Target, a bacterial M67 family peptidase: MPDALWLSPAHLDAIIEHARIHKPLEACGILAGDGEGRVREVFLMDNAEHSPTLYMMDSREQFRVFDEIDREGLELVAIFHSHPHSPAVPSPRDCELAFYPDALYLIVSLMDEQPDCHAYRIVDNQVEEAEIVVTGEDELP

Starting design, an 84-residue minibinder: MSEEEKILKELVKAIREFADNIEKELERNESDPDDKEFQRKLRRLVPVLKIFLSTAAKFSLEEALKEGKQILEDFVEYLKEEEQ

Predicted complex (target, then binder):
Amino acid sequence: MPDALWLSPAHLDAIIEHARIHKPLEACGILAGDGEGRVREVFLMDNAEHSPTLYMMDSREQFRVFDEIDREGLELVAIFHSHPHSPAVPSPRDCELAFYPDALYLIVSLMDEQPDCHAYRIVDNQVEEAEIVVTGEDELP
Amino acid sequence: MSEEEKILKELVKAIREFADNIEKELERNESDPDDKEFQRKLRRLVPVLKIFLSTAAKFSLEEALKEGKQILEDFVEYLKEEEQ
Repeated sequence: MPDALWLSPAHLDAIIEHARIHKPLEACGILAGDGEGRVREVFLMDNAEHSPTLYMMDSREQFRVFDEIDREGLELVAIFHSHPHSPAVPSPRDCELAFYPDALYLIVSLMDEQPDCHAYRIVDNQVEEAEIVVTGEDELP
Repeated sequence: MSEEEKILKELVKAIREFADNIEKELERNESDPDDKEFQRKLRRLVPVLKIFLSTAAKFSLEEALKEGKQILEDFVEYLKEEEQ
């Protein structure tokens, strides 16, 4: 499990725009990359729950995304979702549903006009903040 | 028998059939040194099922059965990918 989430400005912009398009509903998706926590691809997904306070990824889409990750030789790095009306902090329900033990959890808050993004490690209802490092794609090997 | 008990029995049957299919795959893979890929794929099923089970109360029992069966069918299709 990586200690930091590394992504490009383009990756972050795509995630934020996806979250804005789906407001007031929670948006979600999957981030794939290398074993060092460096994001190579962003998979934007539909929230099957259609809820402002809960996200759920469609199982067919999840397995299709995992198959693509496998074909590209990448790894699951993070799961992301948005909080349209609350801070970028895991809710109790987010912690209860954090069943991807090898992934970081990226939360995008749109509570304020300026998006706020935080990454977390969530294991057995224990929350630890992870660092987000935004760097140009030229810094990724 | 109530409608809810009938639906629950159908869910149990689907889970049992899935378990049988997984056991067959495990037997097939006992002589295959590439079990890492199978284990990785199996680990990806666990969170999908756990989320579904943790949120299943939001569905009617009939909807929950249908969704649970769909998840297992999608996973079986995912297991069949050999083009890595």

The site comprised a target helix bearing Ser59, Arg60, Phe63, Phe66, Asp67 and Asp70, the loop leading into it, and a neighboring stretch that included Leu97, Phe99 and Tyr100. It thus offered aromatic surfaces bordered by charged groups, which the binder faced with its second and third helices. All structures and binding effects described here were computed, and none is an experimental finding. Changed residues are always the binder's, and their contact partners are the target's.

Round 1 introduced p.Tyr78Phe and p.Glu81Asp in helix 3. Tyr78 had rested on Phe63, Phe66 and Asp67 and hydrogen-bonded to Asp70, while Glu81 lay against the similarly charged Asp67. The predicted verdict was a loss, and the starting design was kept. Phe78 reached only Phe63 and Asp67, and Asp81 remained near Asp67. Removing the hydroxyl probably sacrificed a useful hydrogen bond, while the shorter acid left the repulsion unresolved.

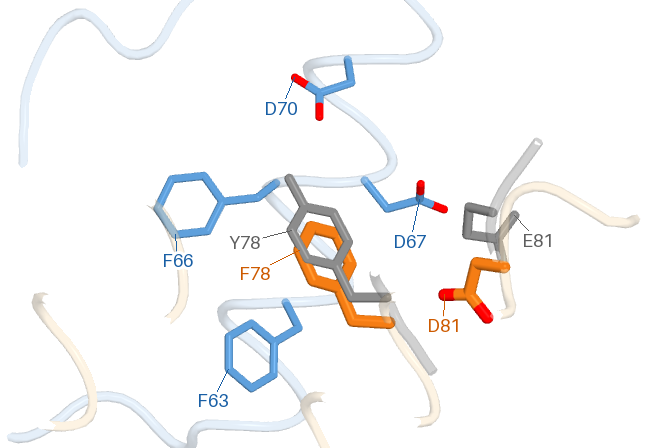
The changes p.Tyr78Phe and p.Glu81Asp beside target Phe63, Phe66, Asp67 and Asp70, with old side chains gray, new ones orange and target residues blue. Dashes in these pictures mark polar contacts in a single prediction; the text counts only contacts that most of the models share.

Round 2 combined p.Pro47Lys and p.Lys58Gly in helix 2. Pro47 had touched Phe99 and Tyr100, and Lys58 had formed a salt bridge with Glu49. Adding the pair was expected to make binding much weaker, and it was discarded. No reliable pose emerged. Glycine cannot form that salt bridge and tends to loosen helices, which may have contributed.

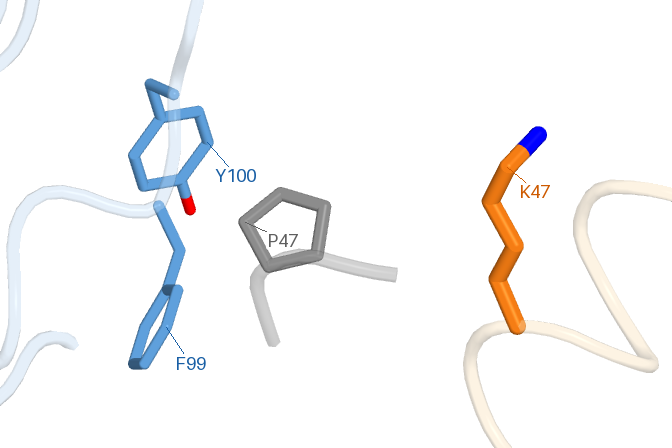
The change p.Pro47Lys, laid onto the earlier pose, with target Phe99 and Tyr100.

Round 3 tested p.Arg44Ile, p.Lys50Ile and p.Glu81Leu. Arg44 had lain on Phe66 and paired with Asp70, Lys50 had touched Phe99, and Glu81 had touched Asp67. Predicted affinity, with the best design so far as reference, was roughly maintained, and the changes were not retained. In a shifted pose, Ile44 met Phe63, Phe66, Asp67 and Asp70, Ile50 met Phe99 and Tyr100, and Leu81 had no stable partner. The binder's Arg40 gained a salt bridge to Asp67, but its Pro47 and Ile51 left Phe99, so gains and losses may have cancelled.

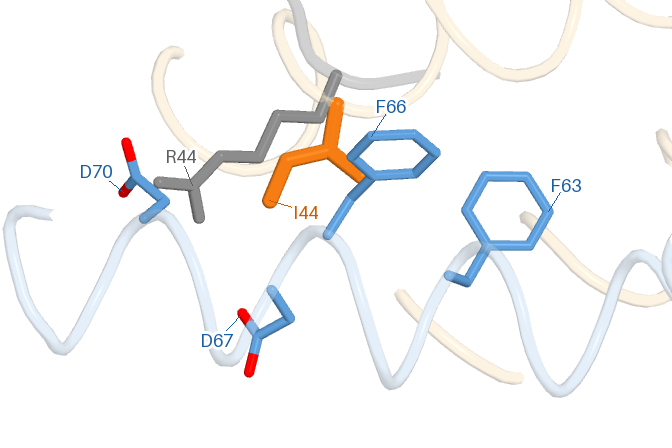
The change p.Arg44Ile with target Phe63, Phe66, Asp67 and Asp70, the old binder laid onto the new pose.

Round 4 brought p.Ile51Leu, p.Ile71Gln and p.Asp74Gln. Ile51 had contacted Phe99, and Ile71 had contacted Ser59. Asp74 had lain against Arg60 and Phe63, forming a salt bridge with Arg60 and hydrogen bonds to its backbone and to Ser59. With these changes in the binder, modelled affinity fell sharply, and they were dropped. The variant could not be placed with confidence. Disturbing two neighbors at Ser59 and Arg60 may have loosened helix 3, although Leu51 could also have mattered.

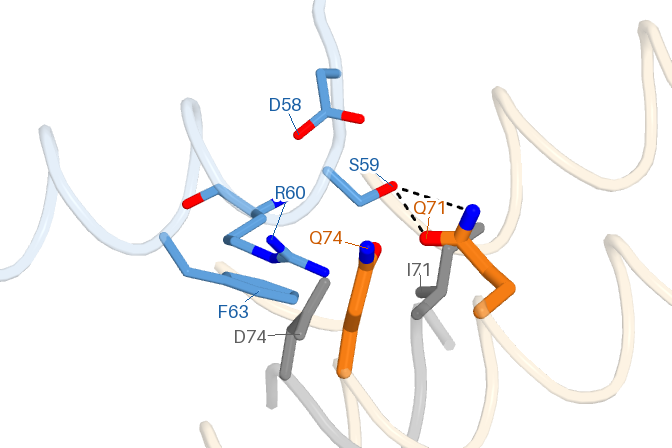
The changes p.Asp74Gln and p.Ile71Gln with target Asp58, Ser59, Arg60 and Phe63.

Round 5 joined p.Pro47Lys, p.Ser54Thr and p.Glu67His. Pro47 had touched Phe99 and Tyr100, Ser54 had only grazed Leu97 and Phe99, and Glu67 had sat near the negative Asp58. Compared with the best design so far, the set was predicted to enhance affinity, and all three changes were carried forward. The pose moved: Lys47 lay on Phe66 and Tyr100, Thr54 hydrogen-bonded to Tyr55 and touched Tyr105, and His67 hydrogen-bonded to Glu49 and touched Met56. The binder's Arg16 also reached Phe99. Relief of charge repulsion, a more regular helix without proline and the new contacts could each have helped. The result also pointed to Gly58 as the likelier problem in round 2.

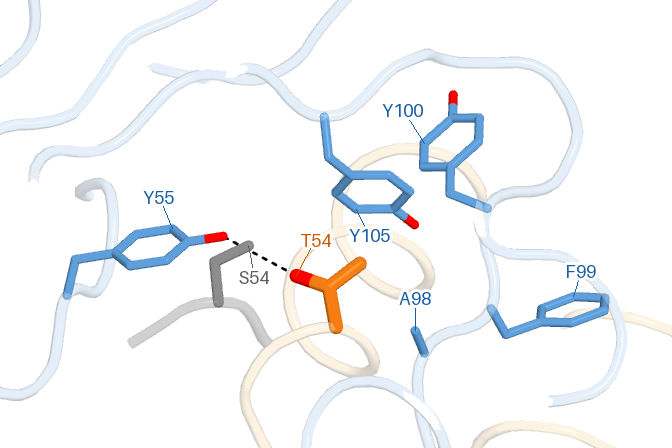
The change p.Ser54Thr with target Tyr55, Ala98, Phe99, Tyr100 and Tyr105, the old binder laid onto the new pose.

Round 6 introduced p.Arg16Gln, p.Asp74Val and p.Glu81Gln. Arg16, in helix 1, had rested on Phe99, Asp74 had hydrogen-bonded to Ser59 and touched Arg60, and Glu81 had brushed Arg64. The computed verdict was a large loss, and none was kept. No dependable pose was found. Valine has no side-chain hydrogen-bonding group and suits helices poorly, making position 74 a plausible cause.

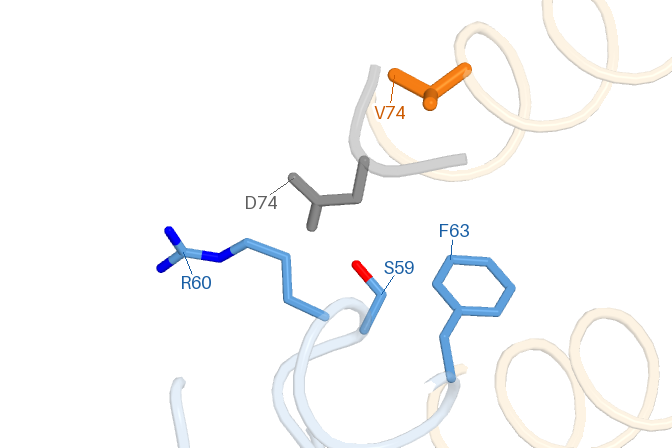
The change p.Asp74Val, laid onto the earlier pose, with target Ser59, Arg60 and Phe63.

Round 7 paired p.Arg44Asn with p.Thr55Gln in helix 2. Arg44 had lain on Phe66 and formed salt bridges with Asp67 and Asp70, and Thr55 had touched Tyr55. Adding these changes was expected to make binding tighter, and the variant became the best design so far. Asn44 kept Phe66 and hydrogen-bonded to Asp70, while the binder's Arg40 took over both salt bridges. Gln55 reached Leu54 and bonded to the Tyr55 backbone, although the binder's Thr54 lost its bond to Tyr55. The pair apparently extended the hold on the loop while keeping both acids engaged.

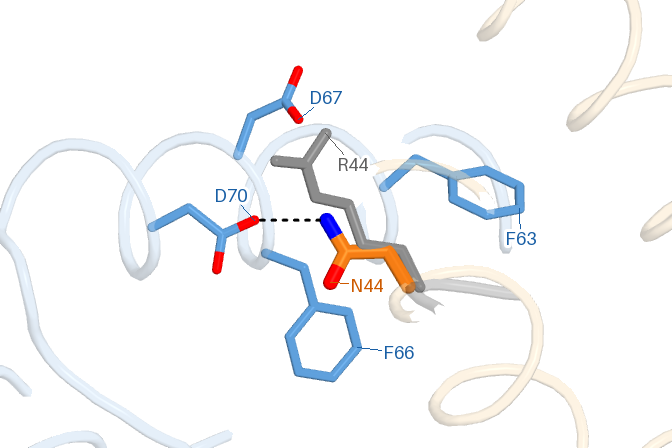
The change p.Arg44Asn with target Phe63, Phe66, Asp67 and Asp70.

Round 8 tested p.Arg16Val, p.Lys50Tyr and p.Phe52Met. The original residues had touched Phe99, Tyr100 and Met56, respectively. Predicted affinity decreased relative to the best design so far, which was retained. Tyr50 spanned Phe99 and Tyr100 and Met52 stayed on Met56, but Val16 lost its contact, probably being too short. Helix 3 of the binder also lost contacts with Ser59 and the Arg60 backbone, and the added aromatic packing seemingly could not compensate.

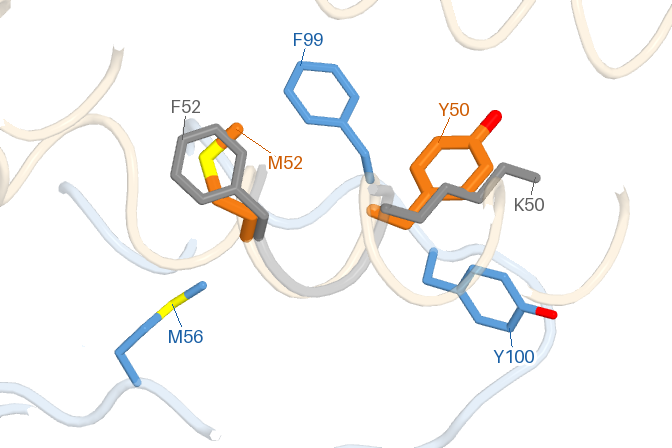
The changes p.Lys50Tyr and p.Phe52Met with target Met56, Phe99 and Tyr100.

Round 9 combined p.Arg16Met and p.Asp74His. Arg16 had rested on Phe99, and Asp74, close to the negative Asp58, had touched Phe63 and bonded to Ser59 and the Arg60 backbone. With both in the binder, modelled affinity held about level, and they were not adopted. Met16 still reached Phe99, and His74 preserved both hydrogen bonds and added another to Arg60. The binder's Glu77 paired with Arg60, while its Lys47 and Ile51 left Tyr100. Reach at position 16 and well-placed hydrogen bonds at 74 therefore seemed more important than charge.

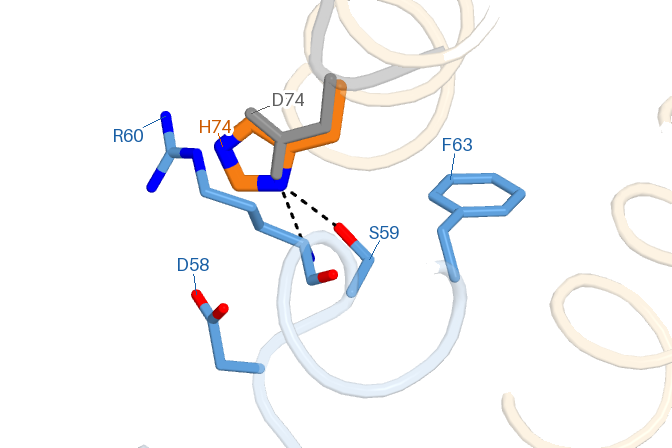
The change p.Asp74His with target Asp58, Ser59, Arg60 and Phe63.

Round 10 brought p.Lys47Tyr and p.Phe75Leu. Lys47 had lain on Phe66 and Tyr100, and Phe75, in helix 3, on Phe63. Compared with the best design so far, the pair was predicted to reduce affinity greatly and was set aside. Tyr47 added Phe99 and Leu75 stayed on Phe63, but the pose shifted. Despite some new contacts, the binder lost its Arg16 packing, the Arg40 salt bridge to Asp67 and the Asn44 bond to Asp70. A bulky ring at 47 or a smaller side chain at 75 may have unseated it.

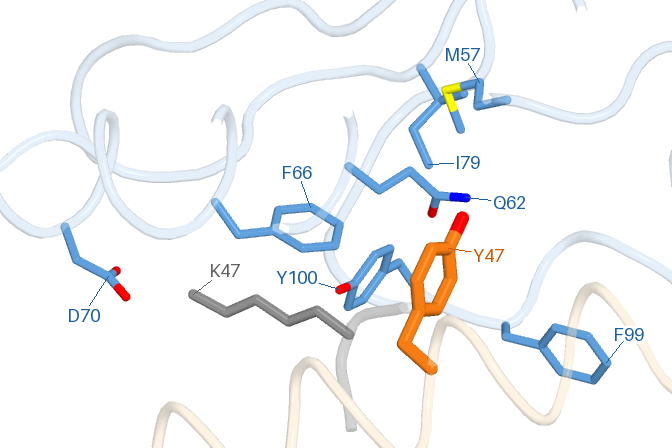
The change p.Lys47Tyr with target Met57, Gln62, Phe66, Asp70, Ile79, Phe99 and Tyr100.

Round 11 introduced p.Phe52Leu, p.Thr54Met and p.Asp74Tyr. Phe52 had touched Met56, Thr54 had touched Tyr105, and Asp74 had bonded to Ser59 and the Arg60 backbone. The predicted verdict was a large loss, and the set was discarded. No trustworthy pose was obtained. The larger side chains at 54 and 74 may have crowded the interface, but their effects could not be separated from that of Leu52.

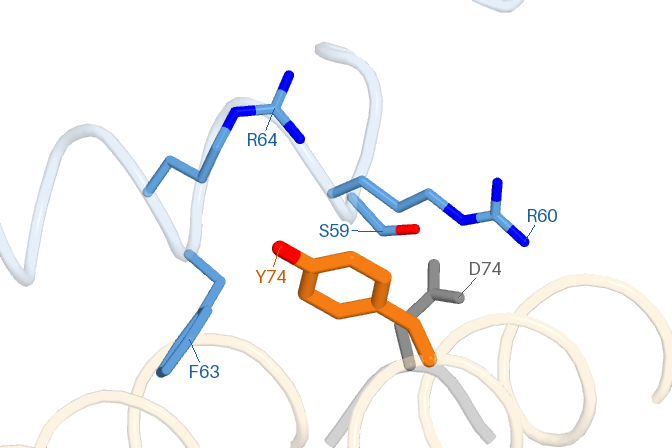
The change p.Asp74Tyr with target Ser59, Arg60, Phe63 and Arg64.

Round 12 paired p.Gln55His with p.Gln70Asn. Gln55 had lain on Leu54 and Tyr55 and bonded to the latter's backbone, while Gln70, in helix 3, had scarcely reached Ser59. Adding the pair was expected to make binding much weaker, and it was not kept. His55 retained the bond and exchanged Leu54 for Met56, and Asn70 remained peripheral. The binder lost contacts with Phe99, Tyr105 and Arg93, perhaps because the rigid ring displaced it, but this did not fully explain so large a drop.

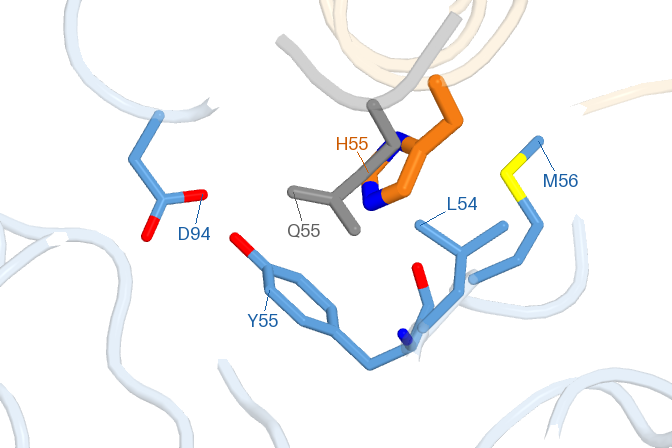
The change p.Gln55His with target Leu54, Tyr55, Met56 and Asp94.

Round 13 tested p.Leu45Ala, p.Lys47Gly and p.Ala57Glu, all in helix 2. Leu45 had touched Phe63, Lys47 had touched Phe66 and Tyr100, and Ala57 had rested on Leu97 with its backbone bonded to Arg93. Predicted affinity decreased against the best design so far, and the changes were dropped. Glu57 formed a salt bridge with Arg93 and Ala45 still met Phe63, but Gly47 hardly reached either ring, and the binder's Gln55 lost its backbone bond. Thinner packing on the aromatic surface probably outweighed the new ion pair.

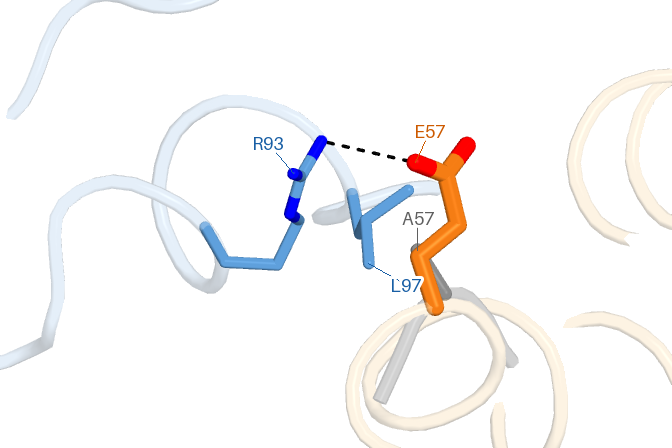
The change p.Ala57Glu with target Arg93 and Leu97.

Round 14 combined p.Lys24Glu and p.Lys50Arg. Lys24, in helix 1, had no lasting target contact, and Lys50 had lain on Tyr100. With these changes in the binder, modelled affinity rose, and both were carried forward. Arg50 kept Tyr100 and added a hydrogen bond to the Phe99 backbone, plausibly through the reach of its guanidinium group. Glu24 stayed out of contact, making Arg50 the likelier contributor, although neither was tested alone.

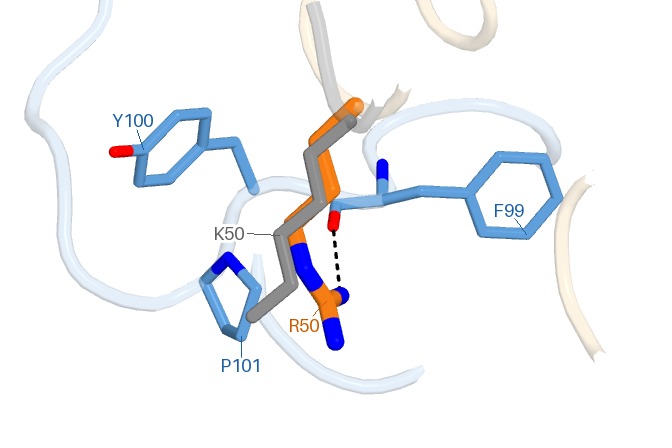
The change p.Lys50Arg with target Phe99, Tyr100 and Pro101.

Round 15 brought p.Leu45Val and p.Phe59Tyr. Leu45 had touched Phe63, and Phe59, in the loop after helix 2, had rested on Glu49, Leu54 and Met56. Compared with the best design so far, the pair was predicted to reduce affinity and was not retained. Both positions kept their partners, and Tyr59 bonded to the Tyr55 backbone, while the binder's Gln55 switched to that residue's side chain. Contacts with Ser59 and the Arg60 backbone were lost, possibly because the shorter, branched valine seated the binder less well on Phe63.

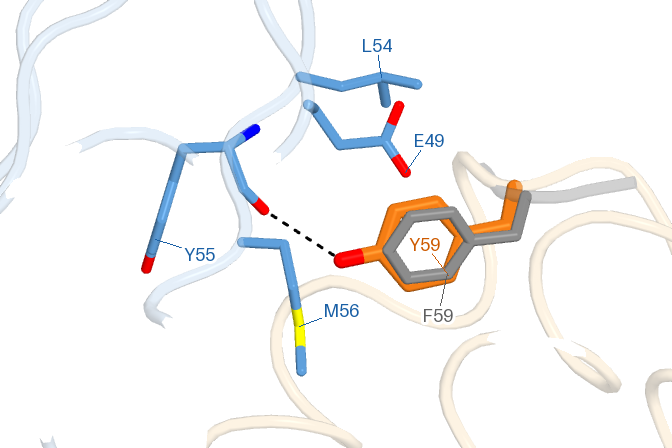
The change p.Phe59Tyr with target Glu49, Leu54, Tyr55 and Met56.

Round 16 paired p.Phe59Tyr with p.His67Tyr. Phe59 had touched Glu49, Leu54 and Met56, and His67 had bonded to Glu49 and touched Met56. The computed verdict was about neutral, and the best design so far stood. Tyr59 kept Leu54 and Met56, and Tyr67 reproduced the histidine's contacts, suggesting that either polar ring could serve. This tolerance of Tyr59 made Val45 the likelier liability in round 15.

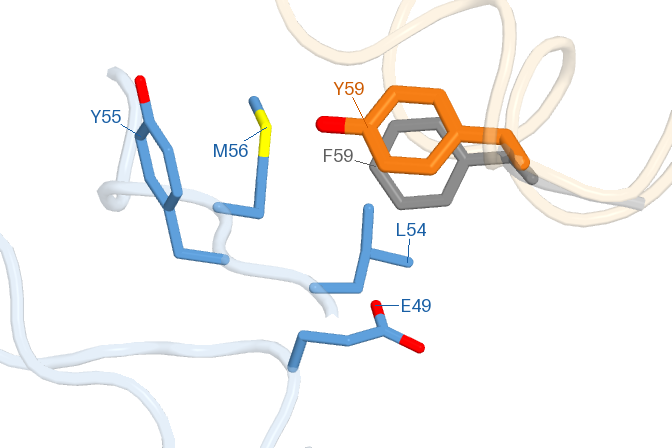
The change p.Phe59Tyr, made alongside p.His67Tyr, with target Glu49, Leu54, Tyr55 and Met56.

Round 17 introduced p.Leu45Arg, p.Leu53Tyr and p.Gln55Met in helix 2. Leu45 had touched Phe63, Leu53 had touched Phe99, and Gln55 had bonded to the Tyr55 backbone. Adding the set was expected to make binding much weaker, and it was discarded. The model found no convincing pose. A charge at a hydrophobic contact, extra bulk beside Phe99 and loss of the amide were all possible causes.

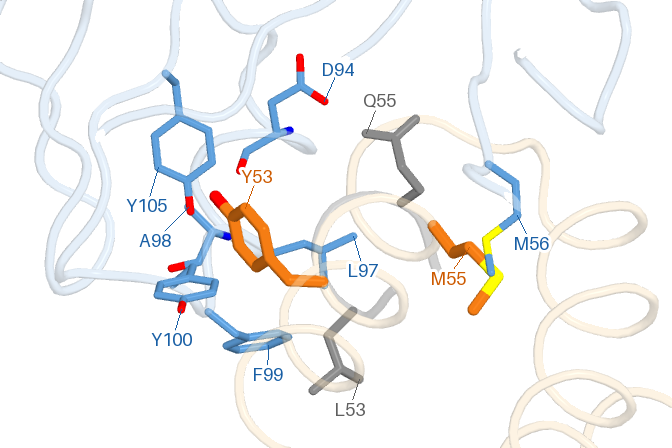
The changes p.Gln55Met and p.Leu53Tyr, laid onto the earlier pose, with target Met56, Asp94, Leu97, Phe99, Tyr100 and Tyr105.

Round 18 tested p.Arg16Phe, p.Gln55Arg and p.Phe75Asn. The original residues had engaged Phe99, Tyr55 and Phe63, respectively. Predicted affinity decreased sharply relative to the best design so far, and none was kept. The binder's placement was uncertain. Small, polar Asn75 probably covered Phe63 poorly, and Arg55 may have been too long for its place against the loop.

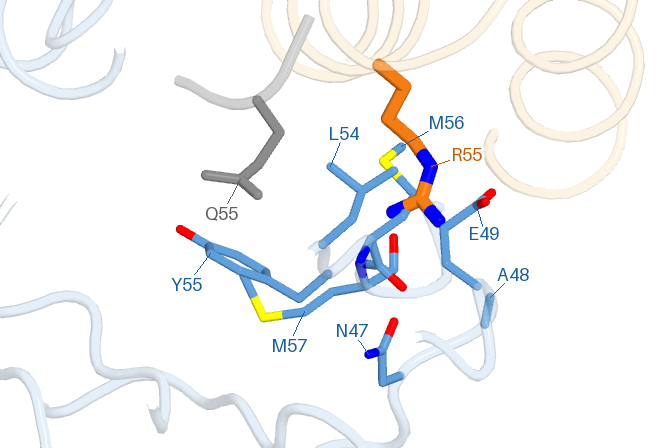
The change p.Gln55Arg, laid onto the earlier pose, with target Glu49, Leu54, Tyr55, Met56 and Met57.

The best design overall came from round 14 and carried p.Lys24Glu, p.Arg44Asn, p.Pro47Lys, p.Lys50Arg, p.Ser54Thr, p.Thr55Gln and p.Glu67His. It had a confidently modelled interface and was predicted to bind far better than the starting design.

Final design: MSEEEKILKELVKAIREFADNIEEELERNESDPDDKEFQRKLRNLVKVLRIFLTQAAKFSLEEALKHGKQILEDFVEYLKEEEQ

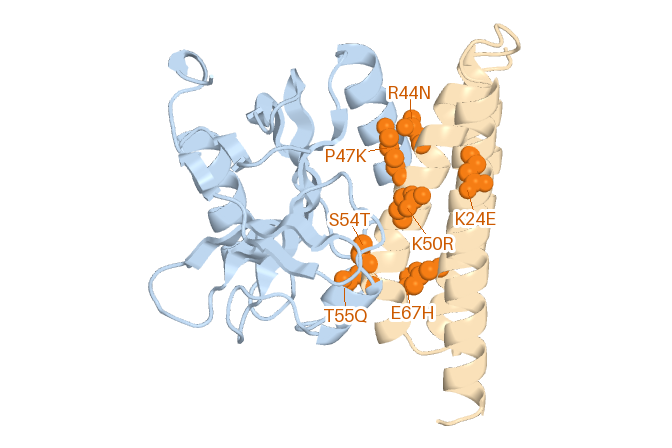
The whole final complex, with the target pale blue, the binder pale orange and side chains that differ from the start as orange spheres.

The predictions favored substantial hydrophobic cover of the target's Phe63 and Phe66, supplied by binder Leu45, Val48, Ile51, Phe75 and Tyr78. Around the target's Phe99 and Tyr100, they favored Leu53 and long, flexible side chains at binder positions 16, 47 and 50, with Arg50 reaching the backbone. The target's loop from Glu49 to Met56 suited nonpolar rings at binder positions 52 and 59, Thr54 and Gln55 as partners for Tyr55, and a hydrogen-bonding ring at 67.

At the polar margins, the predictions favored binder Arg40, Asn44 and the Tyr78 hydroxyl facing Asp67 and Asp70, and aspartate or histidine at 74 facing Ser59 and Arg60. They disfavored variants with glycine in helix 2, smaller residues at 45 or 75, replacements for Gln55, or glutamine, valine or tyrosine at 74. Because changes always came in groups, these preferences remained inferences, but an added contact generally brought no predicted gain when established contacts were lost elsewhere.